Designing a nanobody against a Sphingobacterium fibronectin type-III domain

The target is a fibronectin type-III domain-containing protein from Sphingobacterium, possibly just one domain of it: MPTPLSNCQVSINNDVIDLIWDADDQYSDNVYKINLVLLDPFNESHLRTSIASVSEGSCSVQFDWLKRKTTDFHVYVGIWDTLDGGFSNSIYCGVI

The starting design is a nanobody (VHH): QVQLQESGGGLVQAGGSLRLSCAASGYTFSKNGSGWYRQAPGKEREFVAAINKKDRTIYADSVKGRFTISRDNAKNTVYLQMNSLKPEDTAVYYCAAGNISTGNTWYWGQGTQVTVSS

Here is the predicted structure of the unmutated complex.
């Protein structure tokens, strides 16, 4: 069973989320993008699509509202194939 | 199976430097990323630095410019070079090896104590 993403780690600095991951080389084409999901403990989700190409291996994403967060958020990422609309299972990156 | 062994911790004066090492067996750093985390007494374990298989890096804001993560693939070892150490860097430092295929399982070493005196 192929694992499209691995070793996802996350850090938050103010309202900027830094992400790092590894991906299988089959996802090196620019059509493959990273989608980000933040989940809070009340099951509210915040989706951001196409935050980076998978081949980049890292990115920084700014969420102005994170300055005001009062709870921890659980961070997930997944691969989105922009040509055929398919996407991978999400991988857990950590808590911020 | 996966075993991580940290070394290089110790007592150092503020402003000093240390280099931590993490040697692995059952896990290949050249094919998988890794990271460093730390835990001070009474606090939650916190992220310090990470490196992926393509040498991208991220750092906690509190250590940027002072700490550098690197990897020696021939030795299957990850390093944390810590410069300009401050008393607030005092913690047990843990090497972390990321997620296997289908799980959110992280492998951790036993930790190495870093104590920074003023």
């Amino acid at each position: 069973m192929p694992t499209p993403l691995s070793n996802c780690q996350v850090s938050i600095n103010n309202d900027v989320i830094d992400l790092i991951w590894d991906a299988d080389d089959q996802y090196s084409d620019n059509v493959y993008k990273i989608n980000l999901v933040l989940l809070d403990p009340f099951n509210e989700s915040h989706l951001r699509t196409s935050i980076a190409s998978v081949s980049e291996g890292s990115c920084s994403v700014q969420f102005d509202w994170l300055k005001r967060k009062t709870t921890d958020f659980h961070v997930y990422v997944g691969i989105w194939d922009t040509l055929d609309g398919g996407f991978s299972n999400s991988i857990y990156c950590g808590v911020i | 199976q996966v075993q991580l062994q940290e070394s290089g911790g110790g007592l150092v004066q503020a402003g000093g430097s240390l280099r931590l090492s993490c040697a692995a067996s059952g896990y290949t750093f050249s094919k998988n990323g890794s990271g460093w985390y730390r835990q001070a007494p009474g606090k939650e374990r916190e992220f310090v630095a990470a490196i992926n298989k393509k040498d991208r890096t991220i750092y906690a804001d509190s250590v940027k410019g002072r700490f550098t993560i690197s990897r020696d693939n021939a030795k299957n070892t990850v390093y944390l070079q810590m410069n300009s150490l401050k008393p607030e860097d005092t913690a047990v430092y843990y090497c972390a090896a990321g997620n296997i295929s289908t799980g959110n399982t992280w492998y951790w070493g036993q930790g190495t104590q870093v104590t920074v005196s003023s």

Every structure and outcome here is computed, and none is measured. Numbering runs sequentially along each chain, without an antibody scheme.

The nanobody lies across the target's strands. Its CDR1 backbone hydrogen-bonds to target Gln9 and Asp22, while CDR2 covers target Asp18 to Ala23 and Glu56 to Ser58. Framework residues meet target Gln9, Ser11, Asn13 and Asp18, and CDR3 rests on target Gln9, Ile91 and Tyr92. Each variant makes replacements in the parent sequence, the best binder so far, and is compared with it.

1. What do N99D and I100K in CDR3 do? Prediction: computed binding goes up, and both are carried forward. Asn99 packs on target Ile91, whereas Asp99 has no steady partner, and neither isoleucine nor lysine at 100 holds a contact. The contacts do not explain the gain.

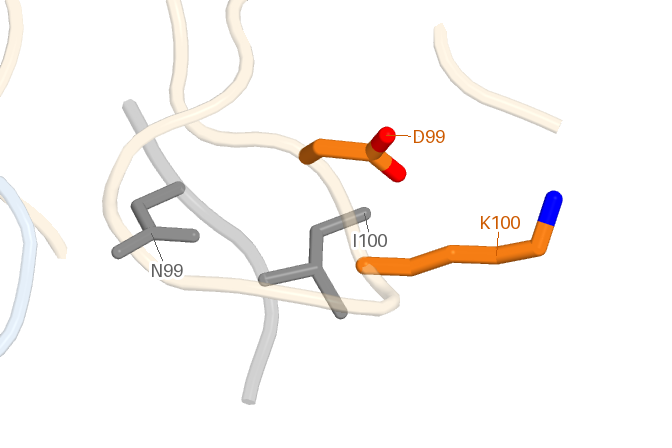
N99D and I100K, with the old binder laid onto the new pose, old side chains gray and new ones orange; target residues, blue in close-ups, are too distant to appear. The close-ups each come from a single predicted structure, whose polar contacts are dashed; only those that persist from model to model count as bonds in the text.

2. How does the design fare with G33N in CDR1 and K53H in CDR2? Prediction: it comes out far behind, with no reliable pose. In the parent, both positions hydrogen-bond through their backbones to target Asp22, and Lys53 also packs on it and bonds to the target's Ala23 backbone. A shorter, mostly neutral histidine may suit this acidic spot poorly, though Asn33 could also be responsible.

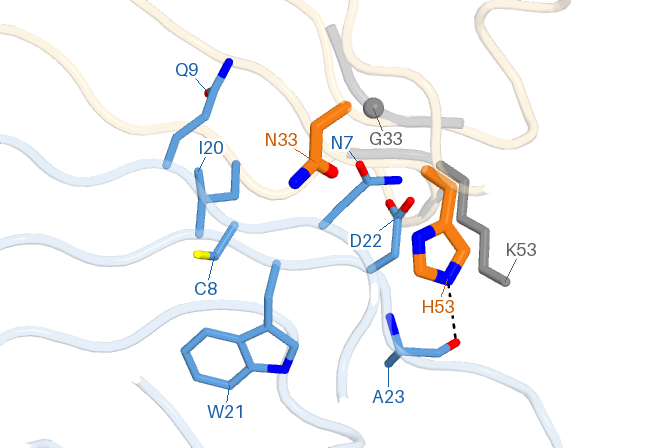
G33N and K53H near target Asn7, Trp21, Asp22 and Ala23.

3. What follows from R56F in CDR2 and G103P in CDR3? Prediction: binding is improved, and this becomes the parent sequence. Arg56 bonds to the backbone of target Glu56 and lies against target Gly57; Phe56 instead packs on target Ser58. Gly103 has no lasting contact, but Pro103 meets target Pro4 and Ile91. Binder Gly33 and Lys54 gain hydrogen bonds to target Asn7 and the Ser55 backbone, respectively. Nonpolar packing and a stiffer loop may both help.

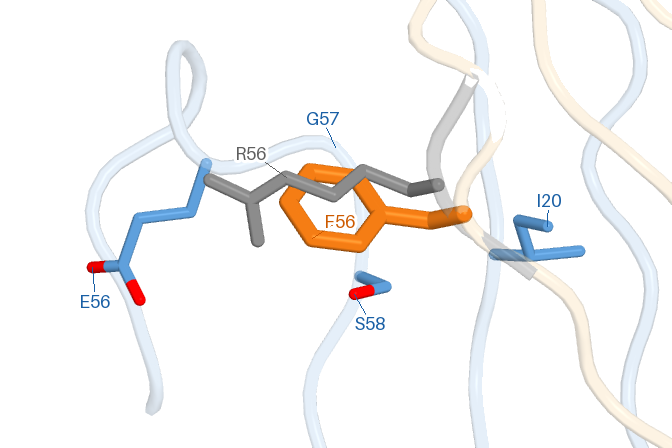
R56F beside target Ile20, Glu56, Gly57 and Ser58.

4. Where do Y27F in CDR1 and D99G in CDR3 leave the design? Prediction: it is far inferior by the score, and its placement is uncertain. Phenylalanine lacks the hydroxyl that lets Tyr27 bond to target Asn7. Asp99 only grazes target Ser6, but glycine there might loosen the loop. The two effects cannot be separated.

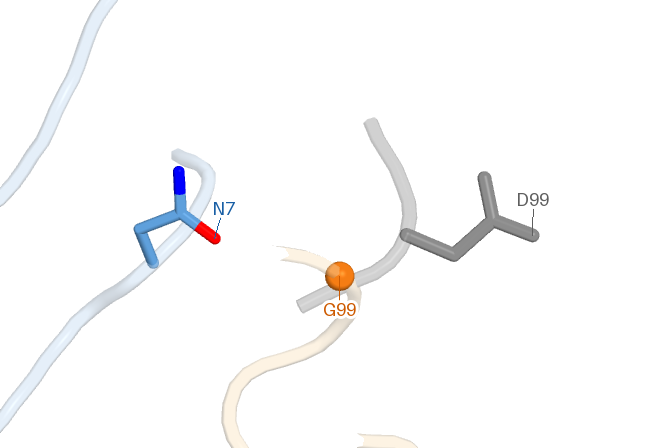
D99G with target Asn7.

5. What happens with G33V in CDR1 and G98D in CDR3? Prediction: computed binding falls sharply. Val33 keeps glycine's backbone bond to target Asp22, drops the one to Asn7, and packs on target Trp21 and Asp22. Asp98 trades a backbone bond to target Asn7 for hydrogen bonds to Ser6 and Asn7, but brings its negative charge close to target Asp22. That repulsion may outweigh the new contacts.

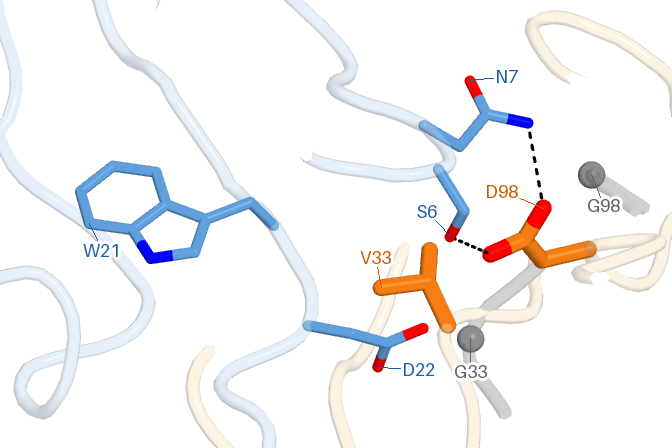
G33V and G98D among target Ser6, Asn7, Trp21 and Asp22.

6. What is the effect of A97F and W106D, at either end of CDR3? Prediction: the variant is expected to be a much weaker binder. Trp106 covers target Asn7 and Gln9, and Ala97 brushes Asn7; neither replacement keeps a steady contact. CDR1 also loses hydrogen bonds to both target residues. Giving up a broad ring for a small charged group plausibly leaves this strand uncovered.

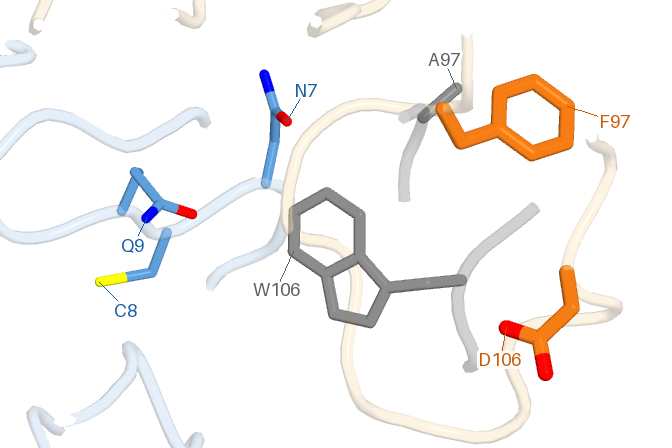
W106D and A97F beside target Asn7, Cys8 and Gln9.

7. How do I51Y and T57D in CDR2 perform? Prediction: binding is greatly reduced, and no dependable pose emerges. Ile51 and Thr57 only skim target Ile20, so lost contacts explain little. Added bulk or charge may disturb the shape of CDR2.

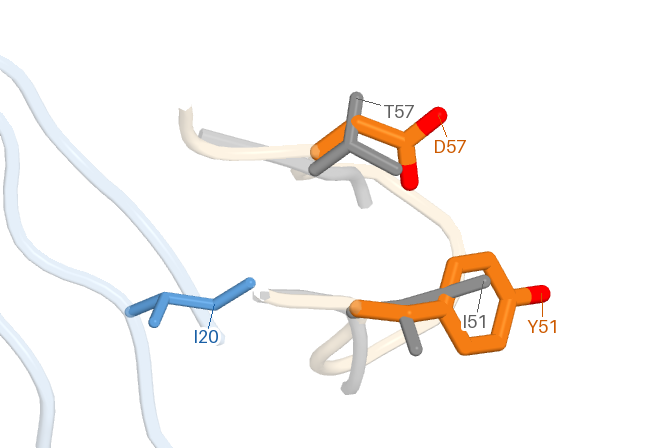
I51Y and T57D near target Ile20, with the variant laid onto the earlier pose.

8. What comes of N32G in CDR1 and N104G in CDR3? Prediction: the variant falls far behind and cannot be placed with confidence. Asn32 lightly touches target Asn7 and Asp22, and Asn104 bonds to the backbone of target Tyr92. Glycines remove both side chains and add flexibility, but the pair does not show which loss matters.

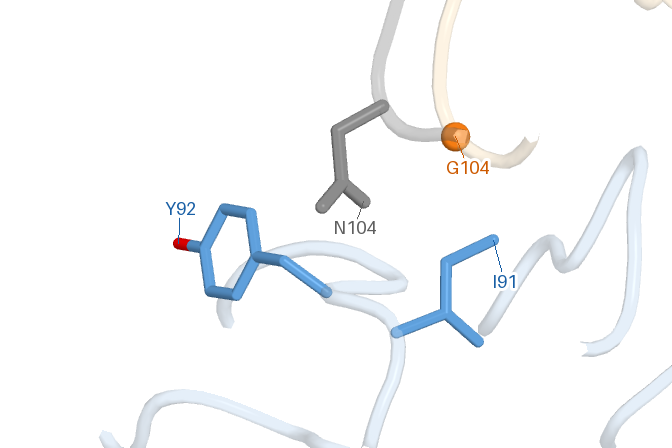
N104G beside target Ile91 and Tyr92.

9. What results from G33I in CDR1 with F56R in CDR2? Prediction: the variant is inferior by the score. Ile33 packs on target Asn7, Ile20, Trp21 and Asp22, keeping glycine's backbone bond to Asp22 but not to Asn7. Arg56 touches target Ser58, as phenylalanine does, and regains its bond to the Glu56 backbone. Isoleucine's branch near the backbone may fit awkwardly, or the aromatic ring may be missed.

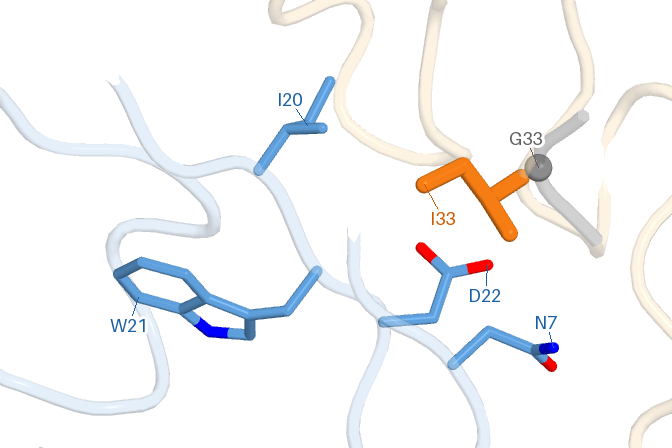
G33I among target Asn7, Ile20, Trp21 and Asp22.

10. What do I58L in CDR2 and G98A in CDR3 bring? Prediction: computed binding goes down steeply. Leu58 keeps isoleucine's packing on target Val10, Asp18 and Ile20 and adds Gln9 and Ser11. Ala98 presses on target Asn7 where glycine makes a backbone bond, and binder Tyr27 and Gly33 lose their bonds to Asn7 too. With Asp98 also faring badly, this position may have little room for a side chain.

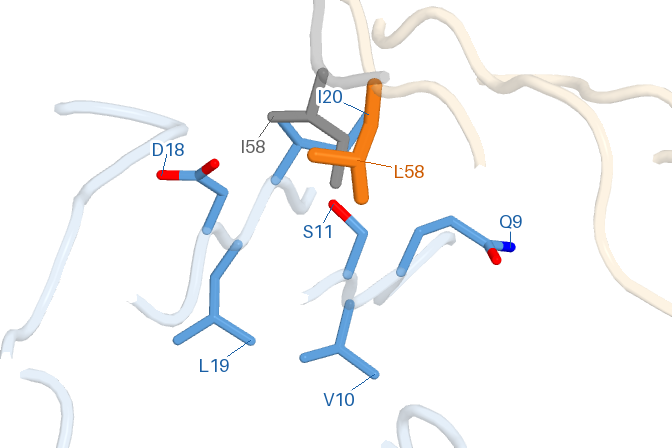
I58L over target Gln9 to Ser11 and Asp18 to Ile20.

11. How does I58L fare alongside W106A in CDR3? Prediction: a far weaker binder is expected, with no trustworthy pose. Alanine cannot reproduce the tryptophan's cover of target Asn7 and Gln9, and leucine changes the shape lying over target Val10, Asp18 and Ile20. Both replacements of Trp106 accompany large losses, but so do both uses of Leu58.

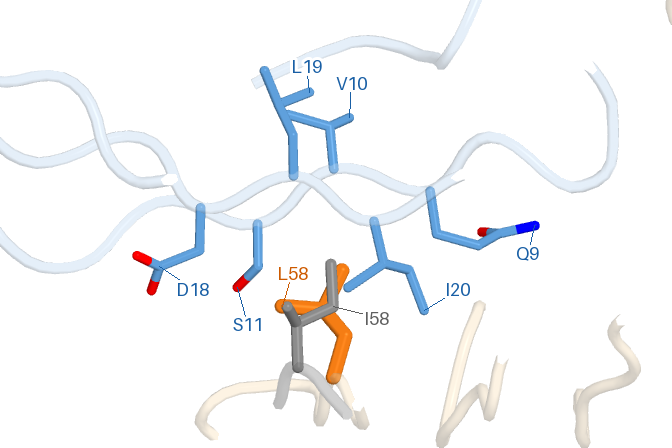
I58L with target Val10, Asp18, Ile20 and their neighbors.

12. What about T57D in CDR2 with P103I in CDR3? Prediction: binding is much reduced. Asp57 grazes target Ile20 as threonine does, and Ile103 keeps proline's packing on target Pro4 and Ile91. Elsewhere, CDR1 backbone bonds to target Asn7 and Gln9 disappear. The local contacts offer no explanation, though proline's rigidity may matter, or aspartate may be unwelcome on this acidic target.

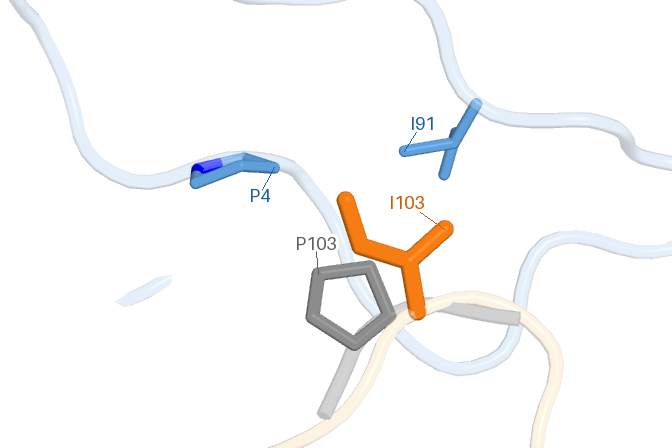
P103I against target Pro4 and Ile91.

13. How does CDR3 respond to K100H and N104Q? Prediction: the design is far inferior by the score. His100 bonds to and packs on target Ser6, while Lys100 only brushes target Ser6 and Asp24. The longer Gln104 loses asparagine's bond to the target's Tyr92 backbone, and binder Pro103 leaves target Pro4. A shifted loop, or less positive charge near Asp24, could account for the drop.

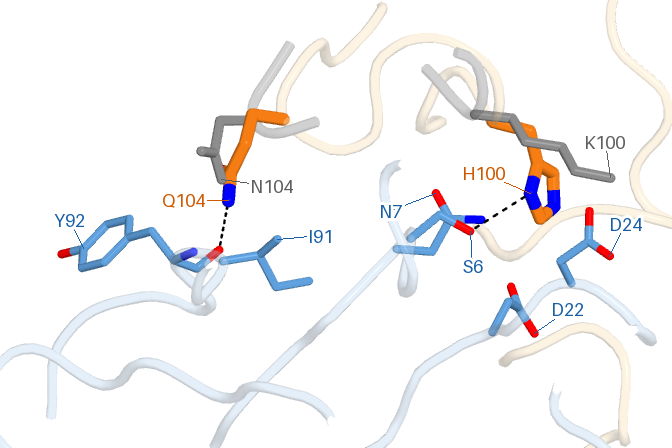
K100H and N104Q near target Ser6, Asp24, Ile91 and Tyr92.

14. What follows from I51M and N52Y in CDR2? Prediction: the variant comes out far behind, its pose unresolved. Ile51 scarcely reaches target Ile20, but Asn52 packs on it and bonds to the backbones of target Trp21 and Gly57. A bulky tyrosine probably cannot reproduce that compact polar bridge.

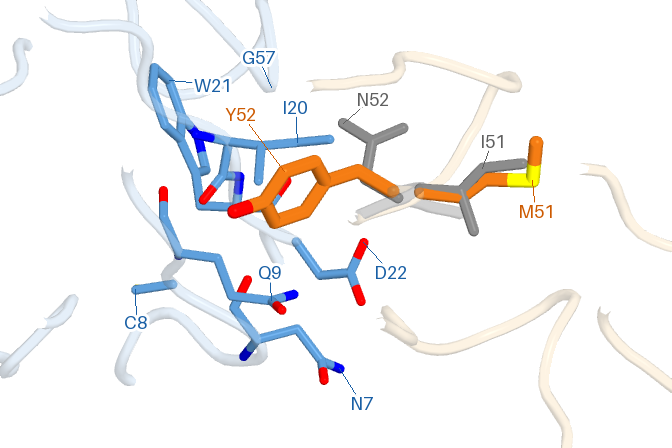
N52Y and I51M near target Ile20, Trp21 and Gly57, with the variant laid onto the earlier pose.

15. What do G33M in CDR1 and N104G in CDR3 do together? Prediction: the variant is superior by the score and becomes the parent sequence. Met33 retains the backbone bond to target Asp22 and packs across target Asn7, Cys8, Ile20, Trp21 and Asp22. Unbranched and flexible, it may fit between these strands better than valine or isoleucine. Gly104 exchanges asparagine's bond to target Tyr92 for a backbone-to-backbone bond with target Ser6. Since N104G also appears in variant 8, its value seems to depend on its partner. Binder Tyr27 and Ser34 lose their bonds to target Asn7 and Gln9, so these are apparently dispensable.

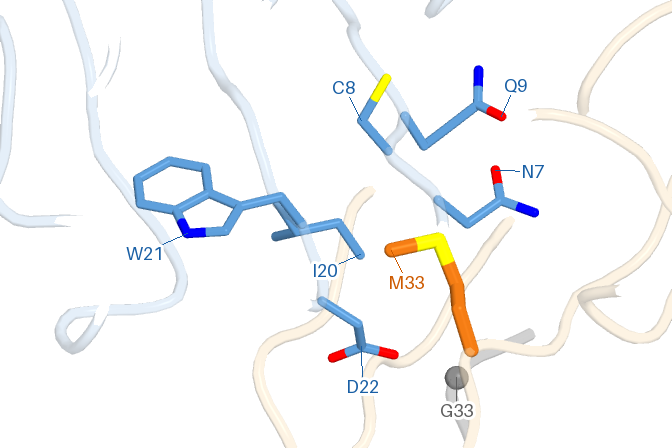
G33M among target Asn7 to Gln9 and Ile20 to Asp22.

16. What is the result of N52M in CDR2 and G104K in CDR3? Prediction: computed binding drops heavily, and the pose is uncertain. Methionine lacks the amide with which Asn52 bonds to the backbones of target Trp21 and Gly57. Lysine may also crowd the close approach of Gly104 to target Ser6.

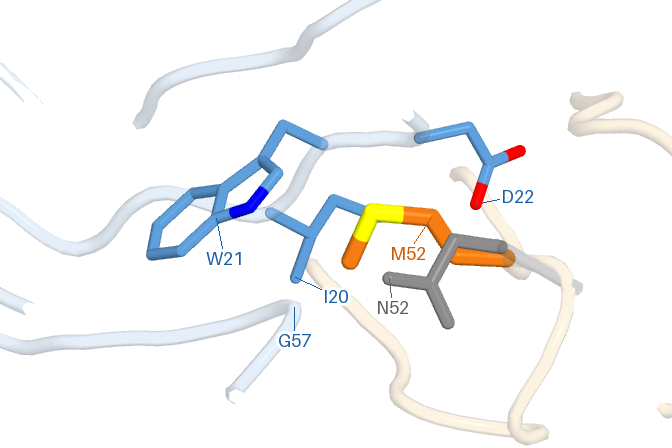
N52M near target Ile20, Trp21, Asp22 and Gly57, with the variant laid onto the earlier pose.

The best design is variant 15, carrying G33M, R56F, N99D, I100K, G103P and N104G. It comes out far ahead of the start in the prediction, with a confidently modelled interface.

Final sequence: QVQLQESGGGLVQAGGSLRLSCAASGYTFSKNMSGWYRQAPGKEREFVAAINKKDFTIYADSVKGRFTISRDNAKNTVYLQMNSLKPEDTAVYYCAAGDKSTPGTWYWGQGTQVTVSS

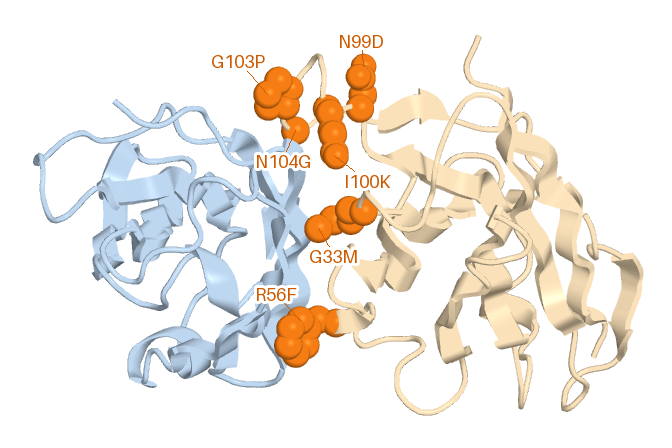
The final complex, with the target pale blue, the binder pale orange and side chains that differ from the start as orange spheres.

The predictions favor close coverage of the target's strands around Asn7, Gln9 and Ile20. On the binder, that means a flexible nonpolar methionine at 33, a branched isoleucine at 58 and a broad tryptophan at 106, supported by Tyr37, Phe47 and Ala50 at target Gln9. They favor a compact amide at 52 for the target's Trp21 and Gly57 backbones, and lysine at 53, which ends up in a salt bridge with target Asp25. At the edges, they favor phenylalanine at 56 over target Gly57 and Ser58, proline at 103 against target Pro4, and glycine at 104 beside target Ser6. They disfavor side chains at 98, aspartate at 57, larger residues at 51 and 52, and small ones at 106. Because every replacement comes paired with another, these preferences remain inferences.